Design notebook: a minibinder for the flagellar protein FlgN

The target is the flagellar protein FlgN from Bacteria; the sequence used here may be one domain of it.

Target sequence: MFWGLVVVTLQALLSDLFELLRYELDKYYELLKILYAERDLLVKREIKELEELIKDEESTIQKIQKIEITRDALLTRLATEEGLVDQSLNATTITSLADEPLKSDYQRLFQRVERVKREFEFINDTNKSLLESEQEYASFLVDEVMRIDEPGDTYQDDGHVRSPEGKGMFDHRI
Starting binder sequence: MILRIRNRIVELLIEDIGYLLDDDPDDDEEAREARRARRREFHALRAELRRAEDEEEARRRRRR

The predicted pose of the binder on its target:
Amino acid sequence: MFWGLVVVTLQALLSDLFELLRYELDKYYELLKILYAERDLLVKREIKELEELIKDEESTIQKIQKIEITRDALLTRLATEEGLVDQSLNATTITSLADEPLKSDYQRLFQRVERVKREFEFINDTNKSLLESEQEYASFLVDEVMRIDEPGDTYQDDGHVRSPEGKGMFDHRI
Amino acid sequence: MILRIRNRIVELLIEDIGYLLDDDPDDDEEAREARRARRREFHALRAELRRAEDEEEARRRRRR
């Protein structure tokens, strides 16, 4: 009797997990779009538009984190109920537990997740490199051509600036 | 600075996706400790990001 309920619960749980992962993948695509827009704004040095984009990026990251918390809890529950005392289920194990047609759906979903991961790696590294280049270039120009006395910005070469974690950020004016 | 924190947060998201996709069932104490350390870093970066956003809003209000 309870065995039949466990079997039904397994595929129902896997179906719930699939829908959660689909929703998470949608948020990954949203974040990718934002990260590619970030690249364009970094190349064009559009600082005001970057400030606006940051808000969208933060909002999307928060949504992903909330989904990840729920996903991890669901995976832990699934592992426990299936007697898999391993730490976390991977894509191969999750897919193996699913019956058709859900199994094929999982295969396609994880292929998309893998592709999204590669795109995240590419674009995040690109944006990181662009940001580092922009900071070096801006710092070079400030040091060589004009001195900007803006406390609390980036670390200036001045010798007695306190830690950046000092109380209160410095006020920044135009 | 905010973009650098977000670059690191995205790196942590990539690692989390990698754990999900990883076909290596490495279940030892070092792997568990690494995941706990990553979770602590996640929380610290999120708190730092929220503080930086609050300070940015405060700056904008002073300009107005």
């Amino acid at each position: 009797m309870f065995w039949g309920l466990v079997v039904v619960t397994l595929q129902a749980l896997l179906s719930d997990l699939f829908e959660l992962l689909r929703y998470e993948l949608d948020k990954y695509y949203e974040l990718l779009k934002i990260l590619y827009a970030e690249r364009d704004l970094l190349v064009k040095r559009e600082i005001k538009e970057l400030e606006e984009l940051i808000k969208d990026e933060e909002s999307t990251i928060q949504k992903i984190q909330k989904i990840e918390i729920t996903r991890d809890a669901l995976l832990t529950r699934l592992a426990t109920e299936e007697g898999l005392v391993d730490q976390s289920l991977n894509a191969t194990t999750i897919t193996s537990l699913a019956d058709e047609p859900l199994k094929s759906d999982y295969q396609r979903l994880f292929q998309r997740v893998e592709r999204v991961k590669r795109e995240f790696e590419f674009i995040n590294d690109t944006n990181k490199s662009l940001l580092e280049s922009e900071q070096e270039y801006a710092s070079f120009l400030v040091d060589e051509v004009m001195r900007i006395d803006e406390p609390g910005d980036t670390y200036q070469d001045d010798g007695h600036v306190r830690s950046p974690e000092g109380k209160g950020m410095f006020d920044h004016r135009i | 600075m905010i973009l650098r924190i977000r670059n690191r947060i995205v790196e942590l998201l990539i690692e989390d996706i990698g754990y999900l996709l990883d076909d290596d069932p490495d279940d030892d104490e070092e792997a568990r400790e690494a995941r706990r350390a990553r979770r602590r870093e996640f929380h610290a970066l999120r708190a730092e990001l929220r503080r930086a956003e609050d300070e940015e809003e405060a700056r904008r209000r002073r300009r107005r």

Every structure and every change in binding described here was computed, not measured in an experiment.

The first design carries two mutations in the binder's second helix, R35K and R46N, and it is predicted to bind worse than the starting sequence, which remains the incumbent. R35 has no steady contact with the target, and lysine keeps its positive charge. R46 does more: it forms a salt bridge with the target's E58, hydrogen-bonds to Q65 and lies against Q62 and Q65. Asparagine is shorter and uncharged, so it cannot replace that salt bridge, which may account for the drop. The model does not place this variant with confidence, however, and the two mutations were not separated.

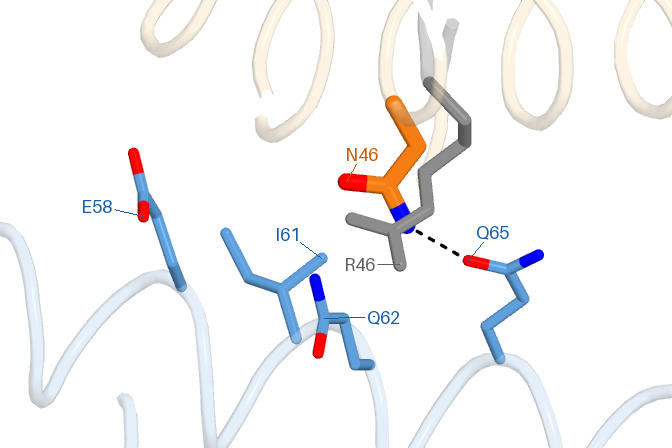
R46N with the target's E58, I61, Q62 and Q65; the old side chain is gray, the new one orange and the target's residues blue. Each close-up shows one of several predicted models, with close polar atoms joined by dashes; the discussion ignores those that don't recur across predictions.

Next come L3V and N7D, both in the first helix. This design scores far below the incumbent, which stays in place. In the incumbent, L3 packs against the target's I54 and L131, while N7 hydrogen-bonds to N124 through both backbone and side chain and rests on K128. Valine is smaller than leucine and may fill the space near I54 and L131 less well. The aspartate is harder to judge, since a negative charge near K128 could have been welcome. With no reliable predicted pose, the loss cannot be assigned to either mutation.

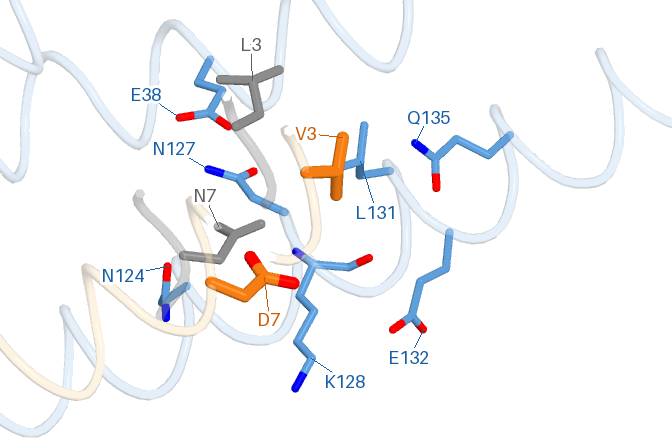
L3V and N7D, laid onto the earlier design's pose, with the target's E38, N124, N127, K128, L131, E132 and Q135.

The third design combines L3M in the first helix, D22G in the loop and R35M in the second helix. It is predicted to bind better than the starting sequence and becomes the incumbent, so all three mutations are carried forward. M3 keeps the packing on the target's I54 and L131 and adds contact with E38, perhaps because methionine is long and flexible as well as hydrophobic. G22 touches N90 only lightly, as D22 did, and position 35 still has no steady contact. Some contacts disappear elsewhere, including the R46 salt bridge with E58, so the contacts explain the gain only in part, and no single mutation can claim it.

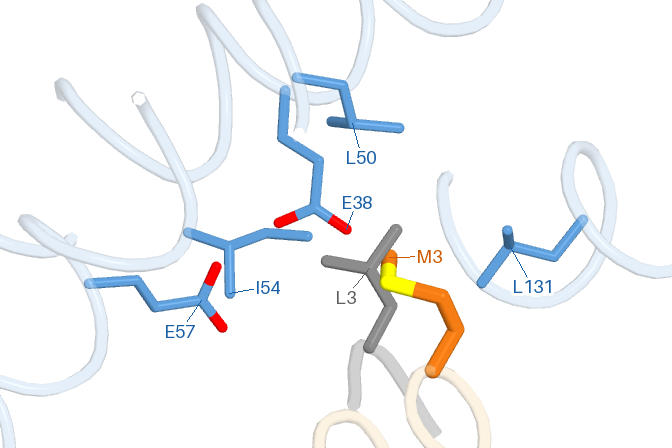
L3M with the target's E38, L50, I54, E57 and L131.

A31L is tested alone, near the start of the second helix, and the complex is predicted to be about as stable as before. The incumbent stays. A31 only grazes the target's S88, and the larger leucine finds no steady partner. Around it the changes are mixed: Y19 loses its hydrogen bond to S88 and its packing there, while R60 gains a salt bridge with E51. A bigger hydrophobic side chain probably brings little where there is no lasting surface for it to cover.

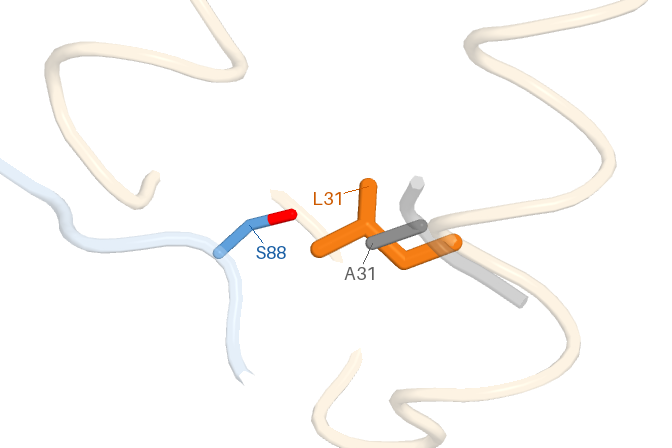
A31L with the target's S88.

Y19F, in the first helix, is paired with A31V, and the result is level with the incumbent, which is kept. Y19 hydrogen-bonds to the target's S88 and packs on it. Phenylalanine has no hydroxyl group, so that hydrogen bond goes, and F19 makes only slight contact with N90. V31 touches S88 as lightly as alanine did. Elsewhere, R38 gains a salt bridge with the target's E68, which may offset part of the loss, though the pair does not show what each mutation does alone.

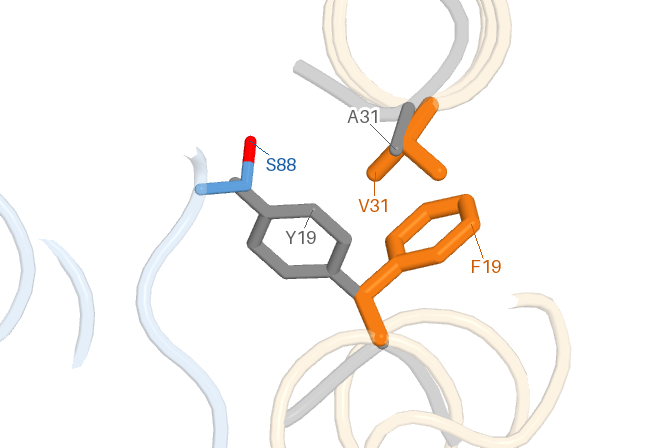
Y19F and A31V with the target's S88.

The next design has G18S in the first helix and F42L in the second. It scores neither clearly above nor clearly below the incumbent, so neither mutation is kept. S18 gains a hydrogen bond to the target's K117, where glycine had only a faint contact. F42 packs on I61 and Q65; leucine keeps the Q65 contact and gives up the one with I61. N7 also loses its side-chain hydrogen bond to N124. Leucine is still hydrophobic, so the aromatic ring may not be essential at position 42.

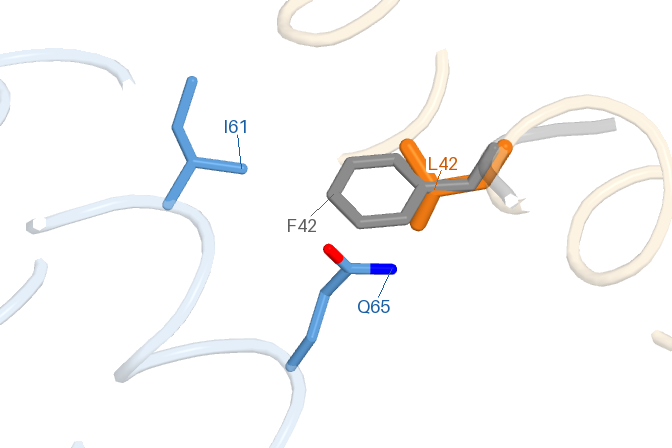
F42L with the target's I61 and Q65.

I17V and R39K are both conservative, and together they leave predicted binding about where it was. The incumbent stands. I17, in the first helix, lies against the target's Y28, K117 and F120; the slightly smaller valine keeps the first two and loses F120. In the second helix, K39 retains the salt bridge with D72 and, like R39, sits close to the positively charged R71. Preserving hydrophobic character at 17 and positive charge at 39 probably explains why so little changes.

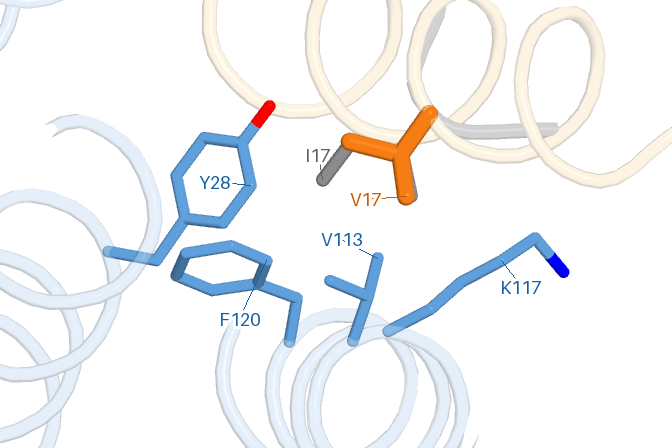
I17V with the target's Y28, V113, K117 and F120.

Three first-helix mutations arrive together: V10I, I14D and I17E. The combination is predicted to destabilize the complex severely, and the incumbent is unchanged. V10 packs on the target's L35 and N124, I14 on K117, F120 and E121, and I17 on Y28, K117 and F120. V10I stays hydrophobic, whereas the other two put negative charges against a surface that includes aromatic rings. K117 might attract an acid, but burying charge beside F120 is likely to be costly. The predicted pose is unreliable, and the three effects cannot be separated.

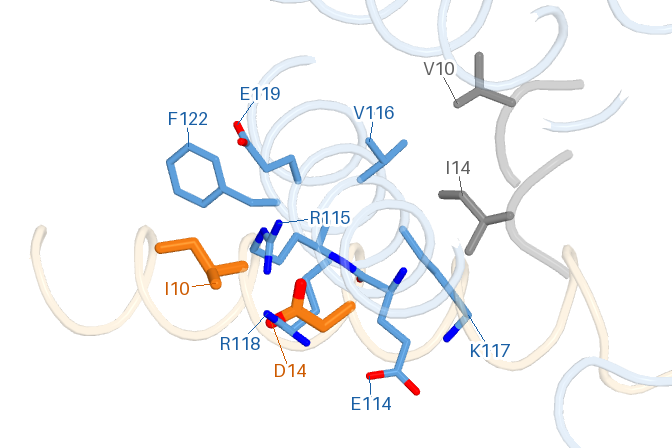
V10I and I14D, laid onto the earlier design's pose, with the target's E114, R115, V116, K117, R118, E119 and F122.

I17R, D23F and A31F make up the following design, which is also expected to bind far worse than the incumbent and is set aside. Position 17 again trades a hydrophobic side chain for a charged one, this time positive and facing the target's positively charged K117. In the loop, D23F removes an acid that forms a salt bridge with that same lysine. F31 places a large ring where alanine only brushed S88. Like charges near K117 are a plausible cause, but the model gives no trustworthy pose and the mutations were not tested singly.

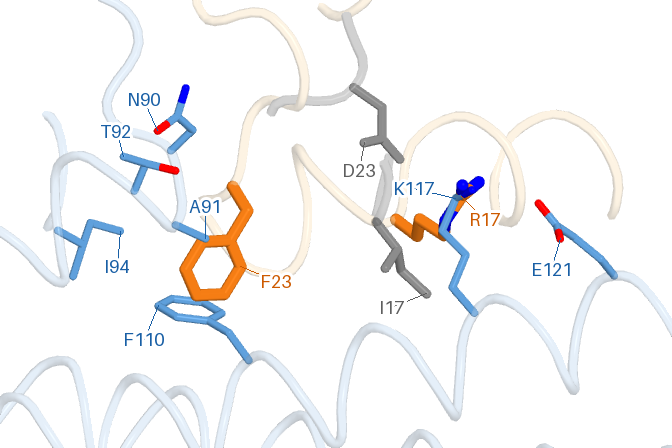
I17R and D23F, laid onto the earlier design's pose, with the target's N90, A91, T92, I94, F110, K117 and E121.

F42V and E53L both fall in the second helix. This design scores far above the incumbent and takes its place, with both mutations carried forward. V42 keeps the contact with the target's Q65 but not the one with I61. At position 53, a glutamate close to the like-charged E58 gives way to a leucine that packs on I54 and K55. Nearby, R46 and R50 gain salt bridges with E58, and L49 packs on I54; N7 loses its side-chain hydrogen bond to N124. Removing a negative charge from an acidic neighborhood while adding hydrophobic contact likely helps, though the pair leaves the shares of F42V and E53L unresolved.

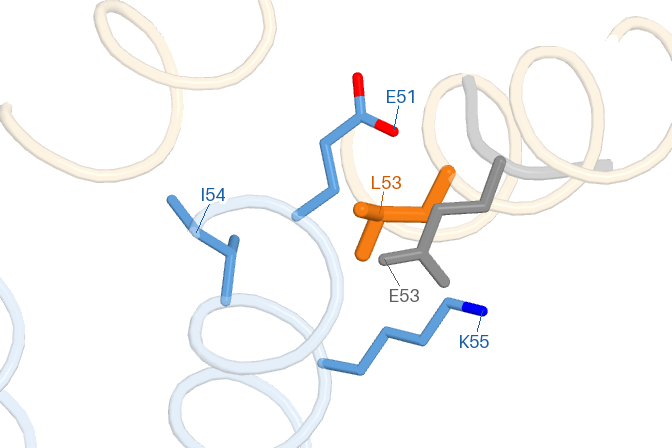
E53L with the target's E51, I54 and K55, the old binder laid onto the new pose.

E57D is a single mutation in the second helix, and it is predicted to bind no differently from the new incumbent, which is retained. The binder's E57 forms a salt bridge with the target's K55. Aspartate is one carbon shorter but has the same charge, and it keeps that salt bridge while coming close to the target's negatively charged E52. The preserved charge pair probably accounts for the steady result.

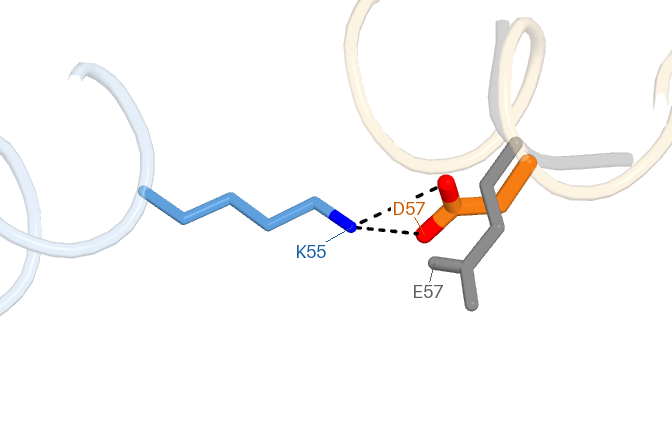
E57D with the target's K55.

D23E, alone in the loop, makes the opposite swap, from the shorter acid to the longer one. Here too the predicted stability hardly moves, and the incumbent remains. D23 has a salt bridge with the target's K117. E23 keeps it and also packs on the lysine. Since the charge pairing was already present, the extra contact seems to add little.

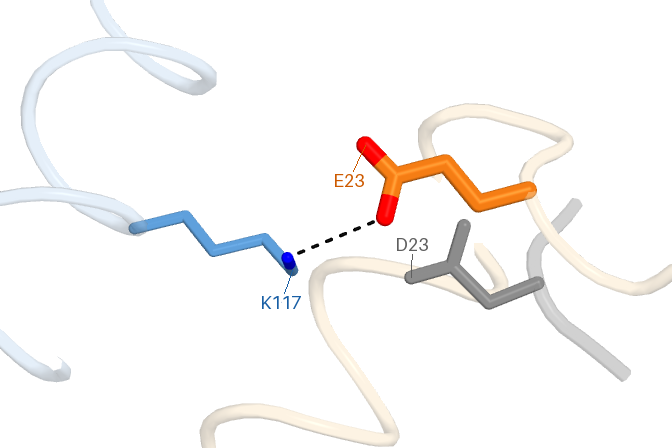
D23E with the target's K117.

R6A is another single mutation, in the first helix. It is predicted to stabilize the complex, so it becomes the incumbent and is carried forward. R6 forms salt bridges with the target's E38 and E57 and packs on I54 and E57, whereas A6 only brushes E57. On contacts alone that looks like a loss, and those at position 6 do not explain the gain. The one recovery is at N7, whose side chain again hydrogen-bonds to N124; this may help, but it is a modest explanation.

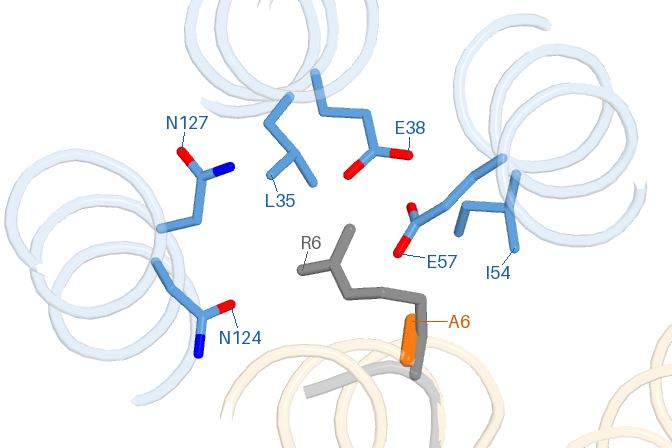
R6A with the target's L35, E38, I54, E57, N124 and N127.

V10I, D27G and E56A are spread over the first helix, the loop and the second helix. Together they match the incumbent rather than improve on it, and none is kept. I10 retains contact with the target's L35 and N124 and adds L31. Position 27 has no steady contact before or after. E56 packs on E51 despite their like charges; alanine removes that repulsion along with most of the contact. R60 gains a salt bridge with E52. Such small exchanges may simply cancel.

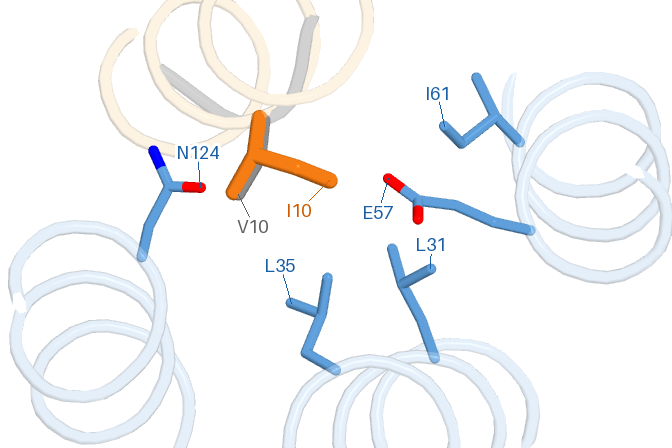
V10I with the target's L31, L35, E57, I61 and N124.

D28P, at the start of the second helix, is tried alone and comes out about even with the incumbent, which stays. D28 grazes the target's Q87, and proline packs on it more firmly. One added contact at the edge of the interface is apparently not enough to shift the prediction.

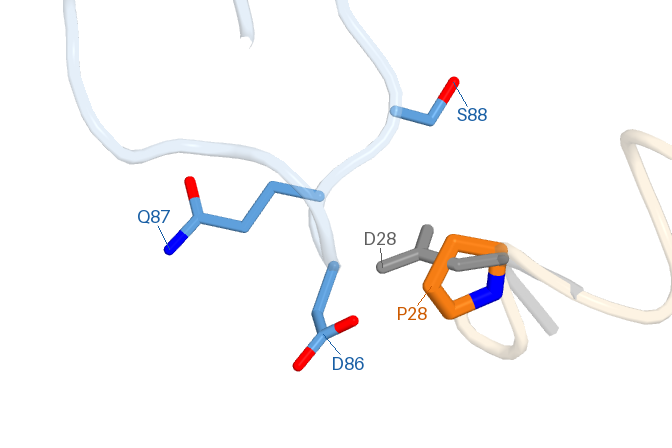
D28P with the target's D86, Q87 and S88.

E57D returns, now in the design that carries R6A, and once more there is no clear change in predicted binding. The incumbent is kept. This time the binder's E57 only skims the target's K55, while D57 forms a salt bridge with it and also sits close to E52, another acid. The attraction to K55 and the repulsion from E52 may largely offset each other.

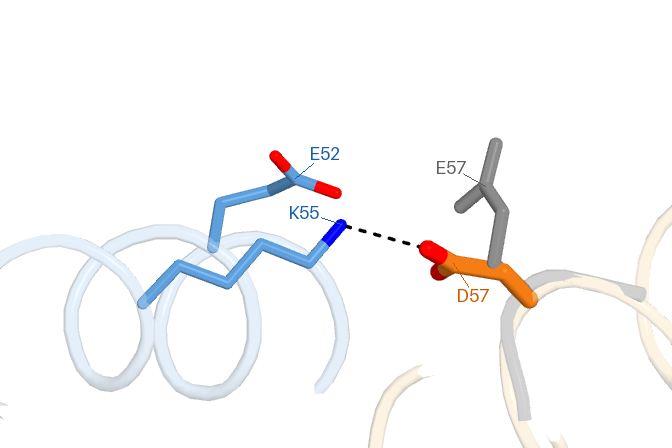
E57D with the target's E52 and K55.

The best design overall is therefore the one that gained R6A. It differs from the starting sequence by L3M, R6A, D22G, R35M, F42V and E53L, and is predicted to bind far better.

Final binder sequence: MIMRIANRIVELLIEDIGYLLGDDPDDDEEAREAMRARRREVHALRAELRRALDEEEARRRRRR

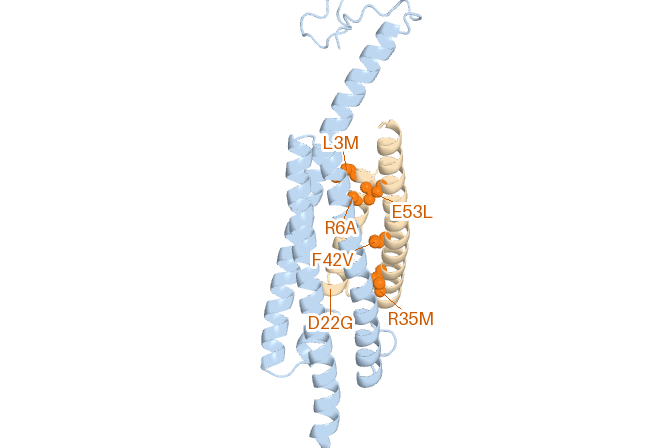
The whole final complex, with the target pale blue, the binder pale orange and the side chains that differ from the start shown as orange spheres.

For this target, the predictions favor a first helix with a hydrophobic face. Position 3 packs on I54 and L131, and methionine appears in a better design while valine appears in a much worse one, both in company. V10, I14 and I17 cover L35, F120 and Y28. Isoleucine at 10 and valine at 17 are tolerated, but the designs with charge at 14 or 17 fall sharply, so charge there is best avoided. N7 is worth keeping for its hydrogen bonds to N124, though N7D was never tested alone. Position 6 favors a small alanine over arginine, the clearest single result.

On the second helix, position 53 seems to want a hydrophobic side chain near I54 and K55 rather than another acid near E58, and position 42 does not appear to need an aromatic ring. The target's acidic residues, E51, E58, E68 and D72, suit positive partners such as R46, R50, R60 and R39. At position 23, either acid can pair with K117. Changes at the margins, such as those at 28 and 57, are predicted to matter little.